# A helical minibinder against a RES domain-containing protein

The starting design is a 94-residue minibinder that lays its third helix across a RES domain-containing protein from the Bacteroidota/Chlorobiota group, with its fourth helix lending support. All structures and binding outcomes here are computed, not measured.

Target sequence: MFVYRISLARWAGALSGSGRPGRWNSAGQYVVYTASSRALSCLEYLVHVGGERAFMRYKLTQIEIPDKCSRQIILPASLPENWHRVQNYHLCQPVGDRWADGLESLILMVPSAIISDEFNIIINPAHPQFSQVKISEIKDFTFDQRL

Starting binder: NLEKLVKKFLKEIDKVEKKYGKDEKKYEKEIEKLIKKYMPKFSKALKTEESFNNFYEDAMEEIAYTMPDKGNAKITQKVFYKIAKKEFEEKRKR

The predicted pose of the binder on its target:
Amino acid sequence: MFVYRISLARWAGALSGSGRPGRWNSAGQYVVYTASSRALSCLEYLVHVGGERAFMRYKLTQIEIPDKCSRQIILPASLPENWHRVQNYHLCQPVGDRWADGLESLILMVPSAIISDEFNIIINPAHPQFSQVKISEIKDFTFDQRL
Amino acid sequence: NLEKLVKKFLKEIDKVEKKYGKDEKKYEKEIEKLIKKYMPKFSKALKTEESFNNFYEDAMEEIAYTMPDKGNAKITQKVFYKIAKKEFEEKRKR
Repeated sequence: MFVYRISLARWAGALSGSGRPGRWNSAGQYVVYTASSRALSCLEYLVHVGGERAFMRYKLTQIEIPDKCSRQIILPASLPENWHRVQNYHLCQPVGDRWADGLESLILMVPSAIISDEFNIIINPAHPQFSQVKISEIKDFTFDQRL
Repeated sequence: NLEKLVKKFLKEIDKVEKKYGKDEKKYEKEIEKLIKKYMPKFSKALKTEESFNNFYEDAMEEIAYTMPDKGNAKITQKVFYKIAKKEFEEKRKR
């Protein structure tokens, strides 16, 4: 399967987590967030790093994950109704932390808080199968100026 | 030198947010004063346009990901961009 990540151009060659807390991880978990499509990766970046993007230089990275690699899927129906709200990371973080700490699978497929019928894909670099994950393409990326 | 400037700047941002962070208009006014004070110092420490741009990119992401109040983060990014734009123009004149 292919997954996608927009990042600052300087960091595009690294598949490493920042250790910053996210919706699905507490601080100190070094997981990598990706999206199921290029369009979703664009929306996900825009909601986090909003405001002016002049002088920002990005790349769009395509990542290949072999279909044989382990995965878990979190369905929206399994989550509290308000899980998607920005103040409610505490509802999702324990799920991601248990998955990451337990090395339960290479990837965790989670619903997007923006487009709930679509998935973001979280990769655990500590999982034994991470060596099978490959960057297949890195391209310069510019947001449309109307965005 | 740059590291000391960044540490001091971050401490002062935290103070402004704690004191004014619940009043959007006051927060914007005070964070603007703070960024205007520090941006020329950052620009001087980061001698090339490329090094200043790298710093700007990292700062915009850091504000977005680390500030606890997302409204204040957006205000801070808006002000940071506005003031950094002026410093970009001044560096190009050199």

Along helix 3, the binder's Glu50, Glu57, Asp58 and Glu62 pair with the target's Arg10, Arg20 and Arg57. Beside these charges, binder Tyr56, Met60, Tyr81, Lys85 and Phe88 gather around a target loop bearing Phe55 and Met56. Farther along helix 3, Ala64 and Tyr65 meet target Val49.

Each variant is made from the best design so far, called the parent. Edits always refer to the binder.

## Helix 3 and the target's Phe55 loop

The likely effect of Tyr56→Ile is that predicted binding gets much weaker. The parent's tyrosine lies against target Phe55 and Met56, whereas the variant cannot be placed on the target with confidence. Isoleucine is hydrophobic too, but it is shorter and branches near the backbone, so it probably cannot cover the same surface as the ring.

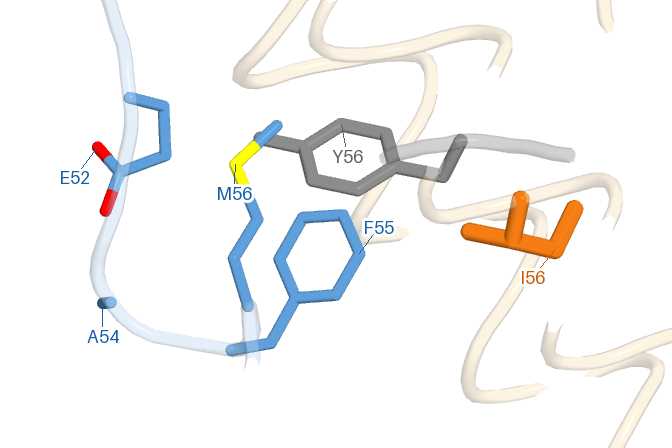
Tyr56→Ile beside target Phe55 and Met56, with the old side chain gray, the new one orange and target residues blue. In every panel, a dashed line is a polar contact in that particular model; the discussion ignores those that don't recur across predictions.

Glu3→Lys + Met60→Phe + Glu62→Asp + Ile83→Leu is a large predicted loss for binding. In the parent, Met60 touches target Met56 and Glu62 pairs with target Arg20, while the other two make no lasting contact. No reliable pose emerges. A rigid ring may fit poorly where flexible methionine sat, but the four edits cannot be separated.

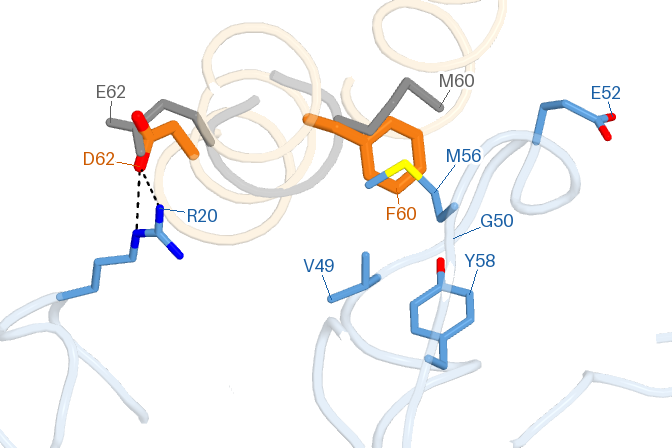
Met60→Phe and Glu62→Asp, with target Arg20, Val49 and Met56.

Given Asn53→Gln, the model would expect improved binding, and this variant becomes the parent. Glutamine keeps the hydrogen bond to the backbone of target Phe55 and still rests against target Arg57, although asparagine's hydrogen bond to that arginine is gone. The extra methylene may let the amide reach the backbone more comfortably; the contacts alone do not explain the gain.

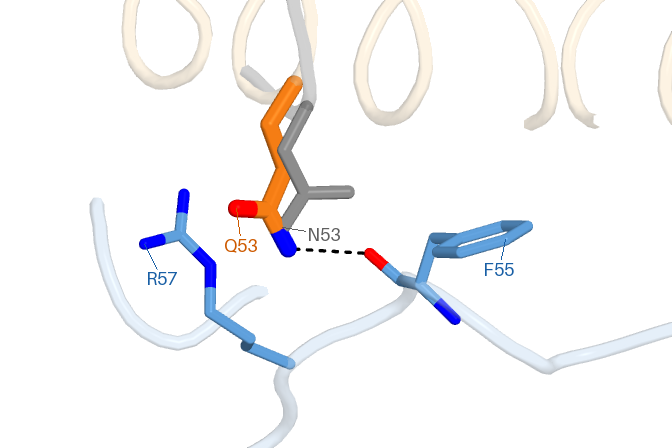
Asn53→Gln next to target Phe55 and Arg57.

It seems from the prediction that Glu57→Arg + Phe88→Val, placed in the parent, is very unfavorable to binding. Binder Glu57 forms salt bridges with target Arg10 and Arg57, hydrogen-bonds to the latter's backbone, and lies against target Leu8 and Met56. Binder Phe88 touches target Phe55. The variant has no dependable pose, plausibly because it puts a positive charge between two arginines, though the smaller valine may contribute.

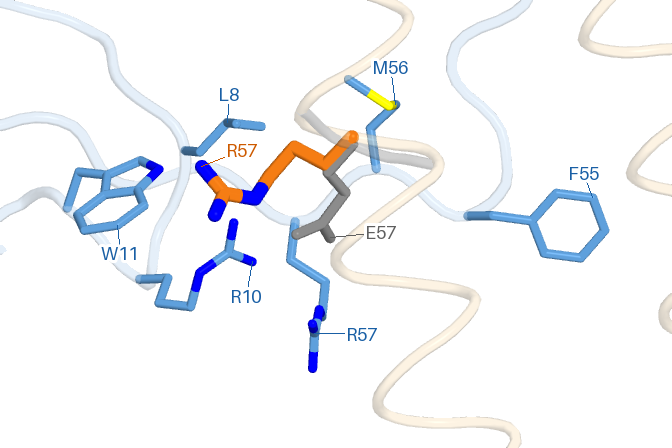
Glu57→Arg, laid onto the parent's pose, near target Leu8, Arg10 and Arg57.

## The aromatic flanks and the charged center

There is reason to expect that Tyr65→Asn + Phe88→Met makes binding weaker. The tyrosine spans target Arg20, His48 and Val49, while asparagine reaches only the arginine. Methionine preserves the contact with target Phe55. That points to lost packing at binder position 65, although neither edit is tested alone.

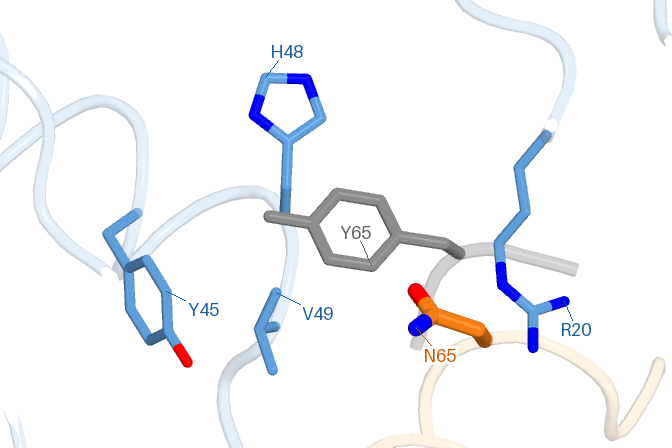
Tyr65→Asn with target Arg20, Tyr45, His48 and Val49.

The predicted effect of Glu57→His is much weaker binding. The glutamate's bridges to target Arg10 and Arg57 give way to a complex too uncertain to read. Histidine is mostly neutral, so this single edit suggests that a full charge reversal is not needed to upset the site: it appears to want the carboxylate itself.

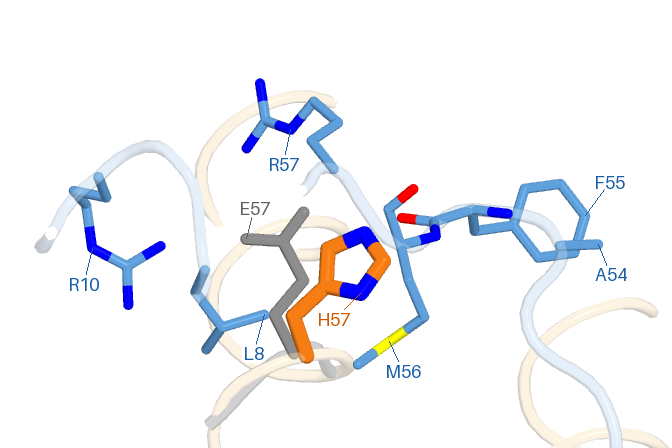
Glu57→His, superimposed on the parent's pose, with target Arg10, Met56 and Arg57.

## Helix 4 and the surface around target Arg20 and Val49

Lys74→Arg + Lys78→Arg is a predicted gain for binding, and both edits are carried forward. Neither lysine holds a steady contact. The new Arg74 lies against target Gly50 and Gly51 and hydrogen-bonds to the backbone of the former, while Arg78 stays free of the target. Glycines leave their backbone accessible, which suits a long, flat hydrogen-bond donor. Position 74 is thus the likelier contributor, though it is not isolated.

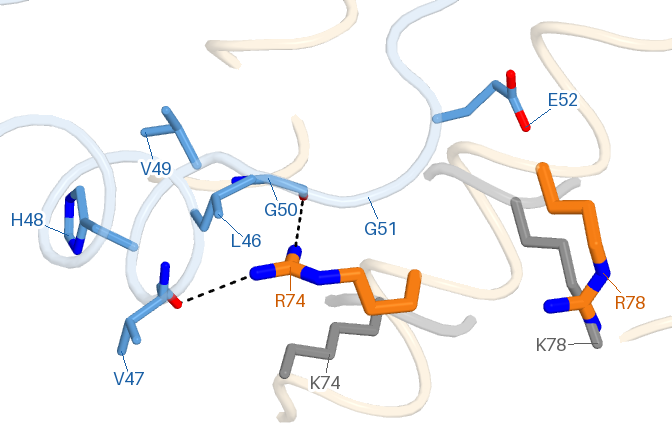
Lys74→Arg and Lys78→Arg with the target segment from Leu46 to Glu52.

Given Glu61→His + Arg74→Pro, the model would expect greatly diminished binding. Binder Glu61 rests on target Leu8 and hydrogen-bonds to target Tyr45; histidine only grazes them. Proline gives up the arginine's glycine contacts and may also distort helix 4. The neighbors shift as well: binder Tyr65 leaves target Val49, and both it and binder Met67 pick up target Pro21, apparently without making up the difference.

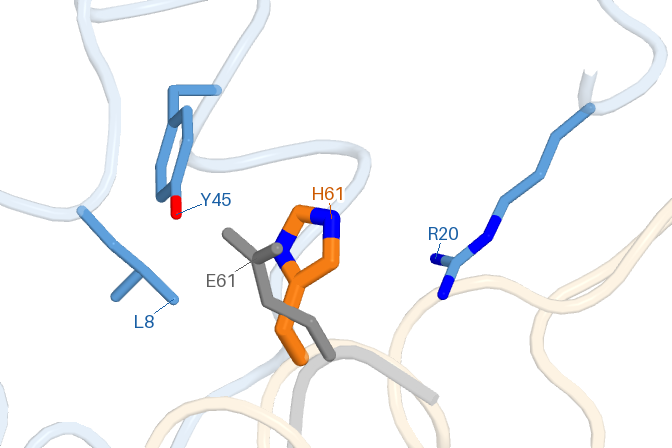
Glu61→His among target Leu8, Arg20 and Tyr45.

Placed alone in the parent, Glu62→Asp seems inconsequential for predicted binding and is not kept. The shorter acid still bridges to target Arg20, presumably because that long side chain can adjust. Elsewhere, binder Gln77 gains a hydrogen bond to the backbone of target Val49, while binder Tyr56 loses one to that of target Ala54. The earlier four-edit loss therefore probably did not come from this aspartate alone.

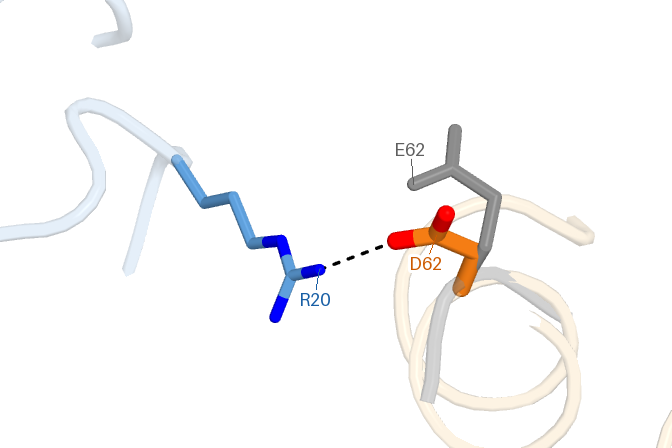
Glu62→Asp opposite target Arg20.

There is reason to expect that Gln53→Tyr + Glu62→Gln + Ala64→Phe + Tyr65→Phe makes binding much weaker. Tyr53 retains the backbone hydrogen bond to target Phe55, but neutral Gln62 lets go of target Arg20. Phe64 spreads over target His48, Val49 and Gly50, while Phe65 keeps only target Arg20. Binder Glu57, Lys70 and Arg74 also shed contacts. Both the missing charge and crowding by the ring at 64 are plausible causes.

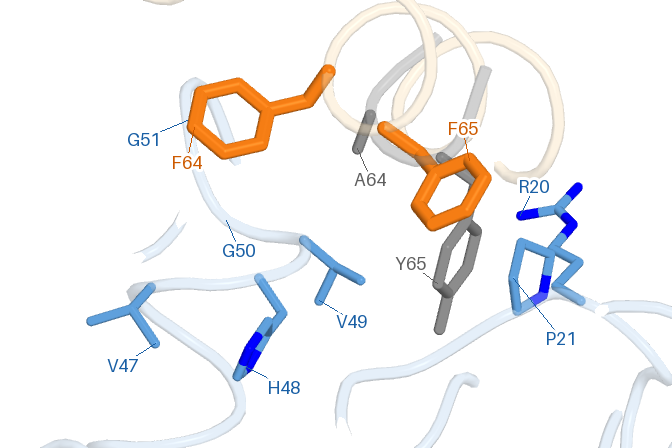
Ala64→Phe and Tyr65→Phe near target Arg20, His48, Val49 and Gly50.

## The polar contacts of helices 3 and 4

The expected effect of Glu50→Asp + Gln53→Asn + Asp58→Glu + Lys70→Arg is that binding gets much weaker. In the parent, Glu50 pairs with target Arg57 and Asp58 with target Arg10, while Gln53 and Lys70 hydrogen-bond to the target backbone. Every charge is conserved, yet no convincing pose remains. Side-chain reach may matter across this network, though no single edit can be blamed.

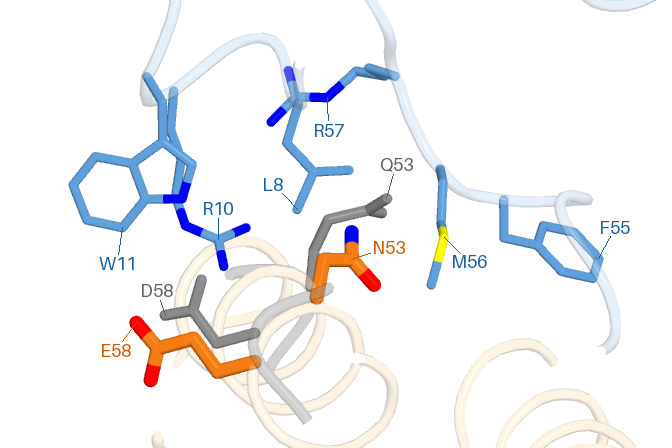
Asp58→Glu and Gln53→Asn with target Arg10, Trp11, Phe55 and Arg57.

Lys70→Ala is predicted to be about neutral for binding, so the parent stands. The lysine's hydrogen bond to the backbone of target Val47 disappears, and alanine makes no contact in its place. A bond from a flexible lysine may barely repay the cost of ordering it and displacing water.

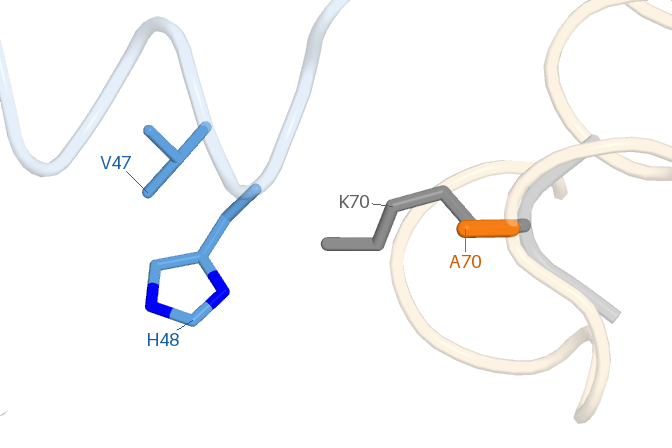
Lys70→Ala beside target Val47 and His48.

Given Gln53→Ile + Glu57→Trp, the model would expect sharply diminished binding. The variant finds no trustworthy placement. Isoleucine has no side-chain amide to offer the backbone of target Phe55, and tryptophan brings bulk without charge to target Arg10 and Arg57. Hydrophobic surface seems a poor substitute for these polar partners.

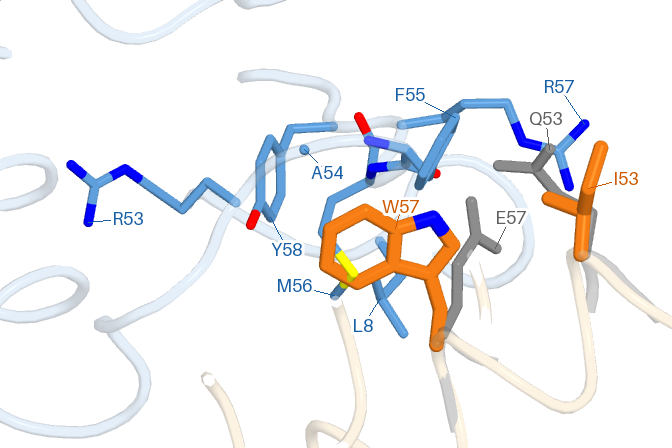
Glu57→Trp and Gln53→Ile, laid onto the parent's pose, with target Leu8, Phe55, Met56 and Arg57.

It seems that Glu57→Tyr + Glu61→Phe + Tyr65→Gln + Arg74→Gln is highly unfavorable to modelled binding. The edits remove the acids that meet target Arg10, Arg57 and Tyr45, the ring over target Val49, and the arginine at target Gly50. With no secure pose, new contacts cannot be assigned. Losing Glu57 might be enough, judging by the lone histidine replacement there.

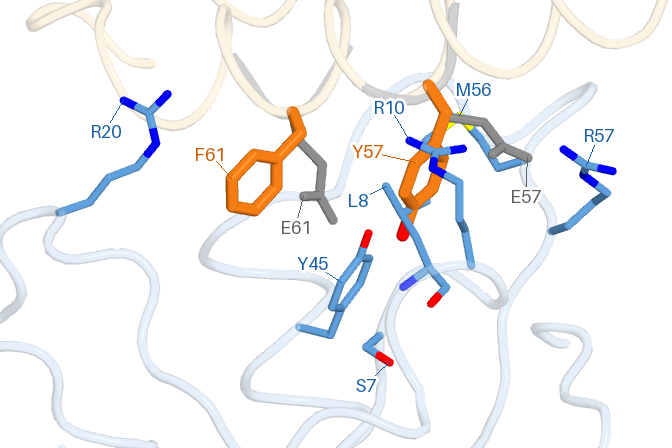
Glu57→Tyr and Glu61→Phe, superimposed on the parent's pose, near target Leu8, Arg10, Tyr45 and Arg57.

## Helix 1 and the junction of helices 3 and 4

There is reason to expect that Glu3→Leu leaves binding about where it was, and it is not retained. This helix 1 position makes no steady target contact with either side chain, so trading charge for hydrophobicity has little to act on.

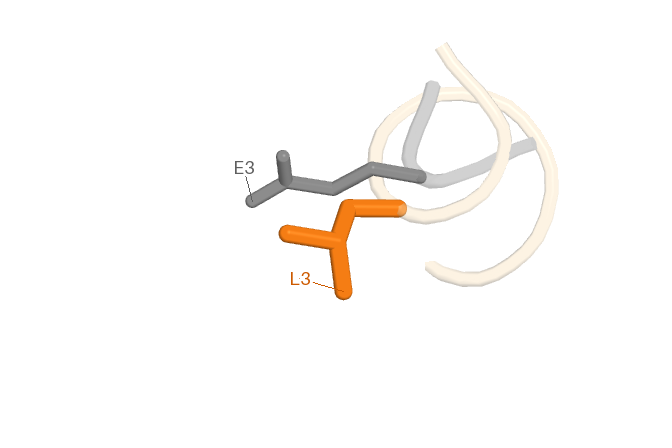
Glu3→Leu, with no target residue close enough to draw.

The likely effect of Glu62→Asp + Tyr65→Phe + Lys70→Pro + Asn72→Leu is that predicted binding gets stronger, and all four are kept. Asp62 maintains the bridge to target Arg20. Phe65 leaves that arginine and sits against target Tyr45, His48 and Val49, a patch that may suit a ring without a hydroxyl. Pro70 exchanges the lysine's hydrogen bond for contact with target Val86, and Leu72, like the asparagine, stays off the target.

Elsewhere, binder Asp58 gains a hydrogen bond to target Trp11, Ala64 reaches target His48, and Thr66 meets target Arg20. The new packing at 65 and 70 is an attractive explanation, but credit belongs to the set. Phe65 also appeared in a much poorer variant, next to Phe64, so its value may depend on its neighbors.

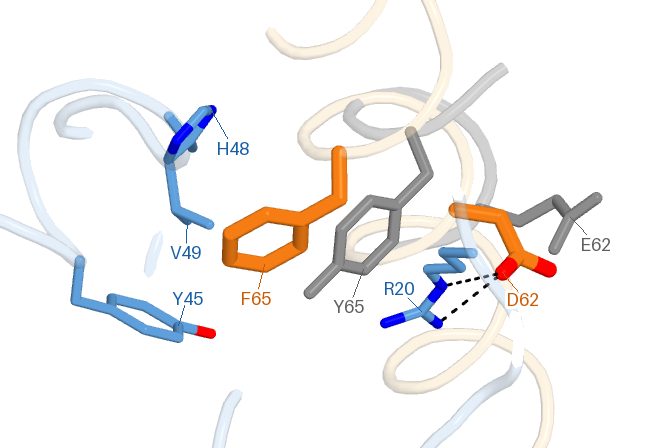
Tyr65→Phe and Glu62→Asp with target Arg20, Tyr45, His48 and Val49.

## The whole interface

This last variant is the best overall, with a confidently modelled interface and much better predicted binding than the start. It carries Asn53→Gln + Glu62→Asp + Tyr65→Phe + Lys70→Pro + Asn72→Leu + Lys74→Arg + Lys78→Arg.

Final binder: NLEKLVKKFLKEIDKVEKKYGKDEKKYEKEIEKLIKKYMPKFSKALKTEESFQNFYEDAMEDIAFTMPDPGLARITQRVFYKIAKKEFEEKRKR

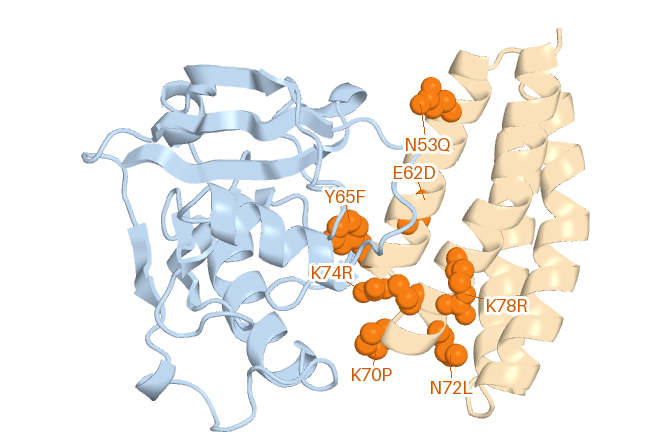
The final complex, with the target pale blue, the binder pale orange and side chains that differ from the start as orange spheres.

The predictions favor an acidic helix face matched to the target's arginines. Binder Glu57, between target Arg10 and Arg57, has the clearest support, since every variant replacing it fares far worse. Glu50, Asn54 and Asp58 complete that network, while Glu61 and either acid at 62 serve target Arg20.

Around the charges, they favor Tyr56 against target Phe55 and Met56, backed by Met60, Tyr81, Lys85 and Phe88, with glutamine at 53 reaching the loop's backbone. On the evidence of combined edits, the other flank prefers a small residue at 64, an aromatic ring at 65 and arginine at 74 beside target Gly50. Binder positions 3 and 70 look more forgiving.

The changes to avoid are replacing Glu57 and trading the ring at 56 for a short branched chain. Less certainly, the predictions also discourage neutralizing 61 or 62, adding bulk at 60 or 64, putting proline at 74, and changing the reach of several polar side chains at once.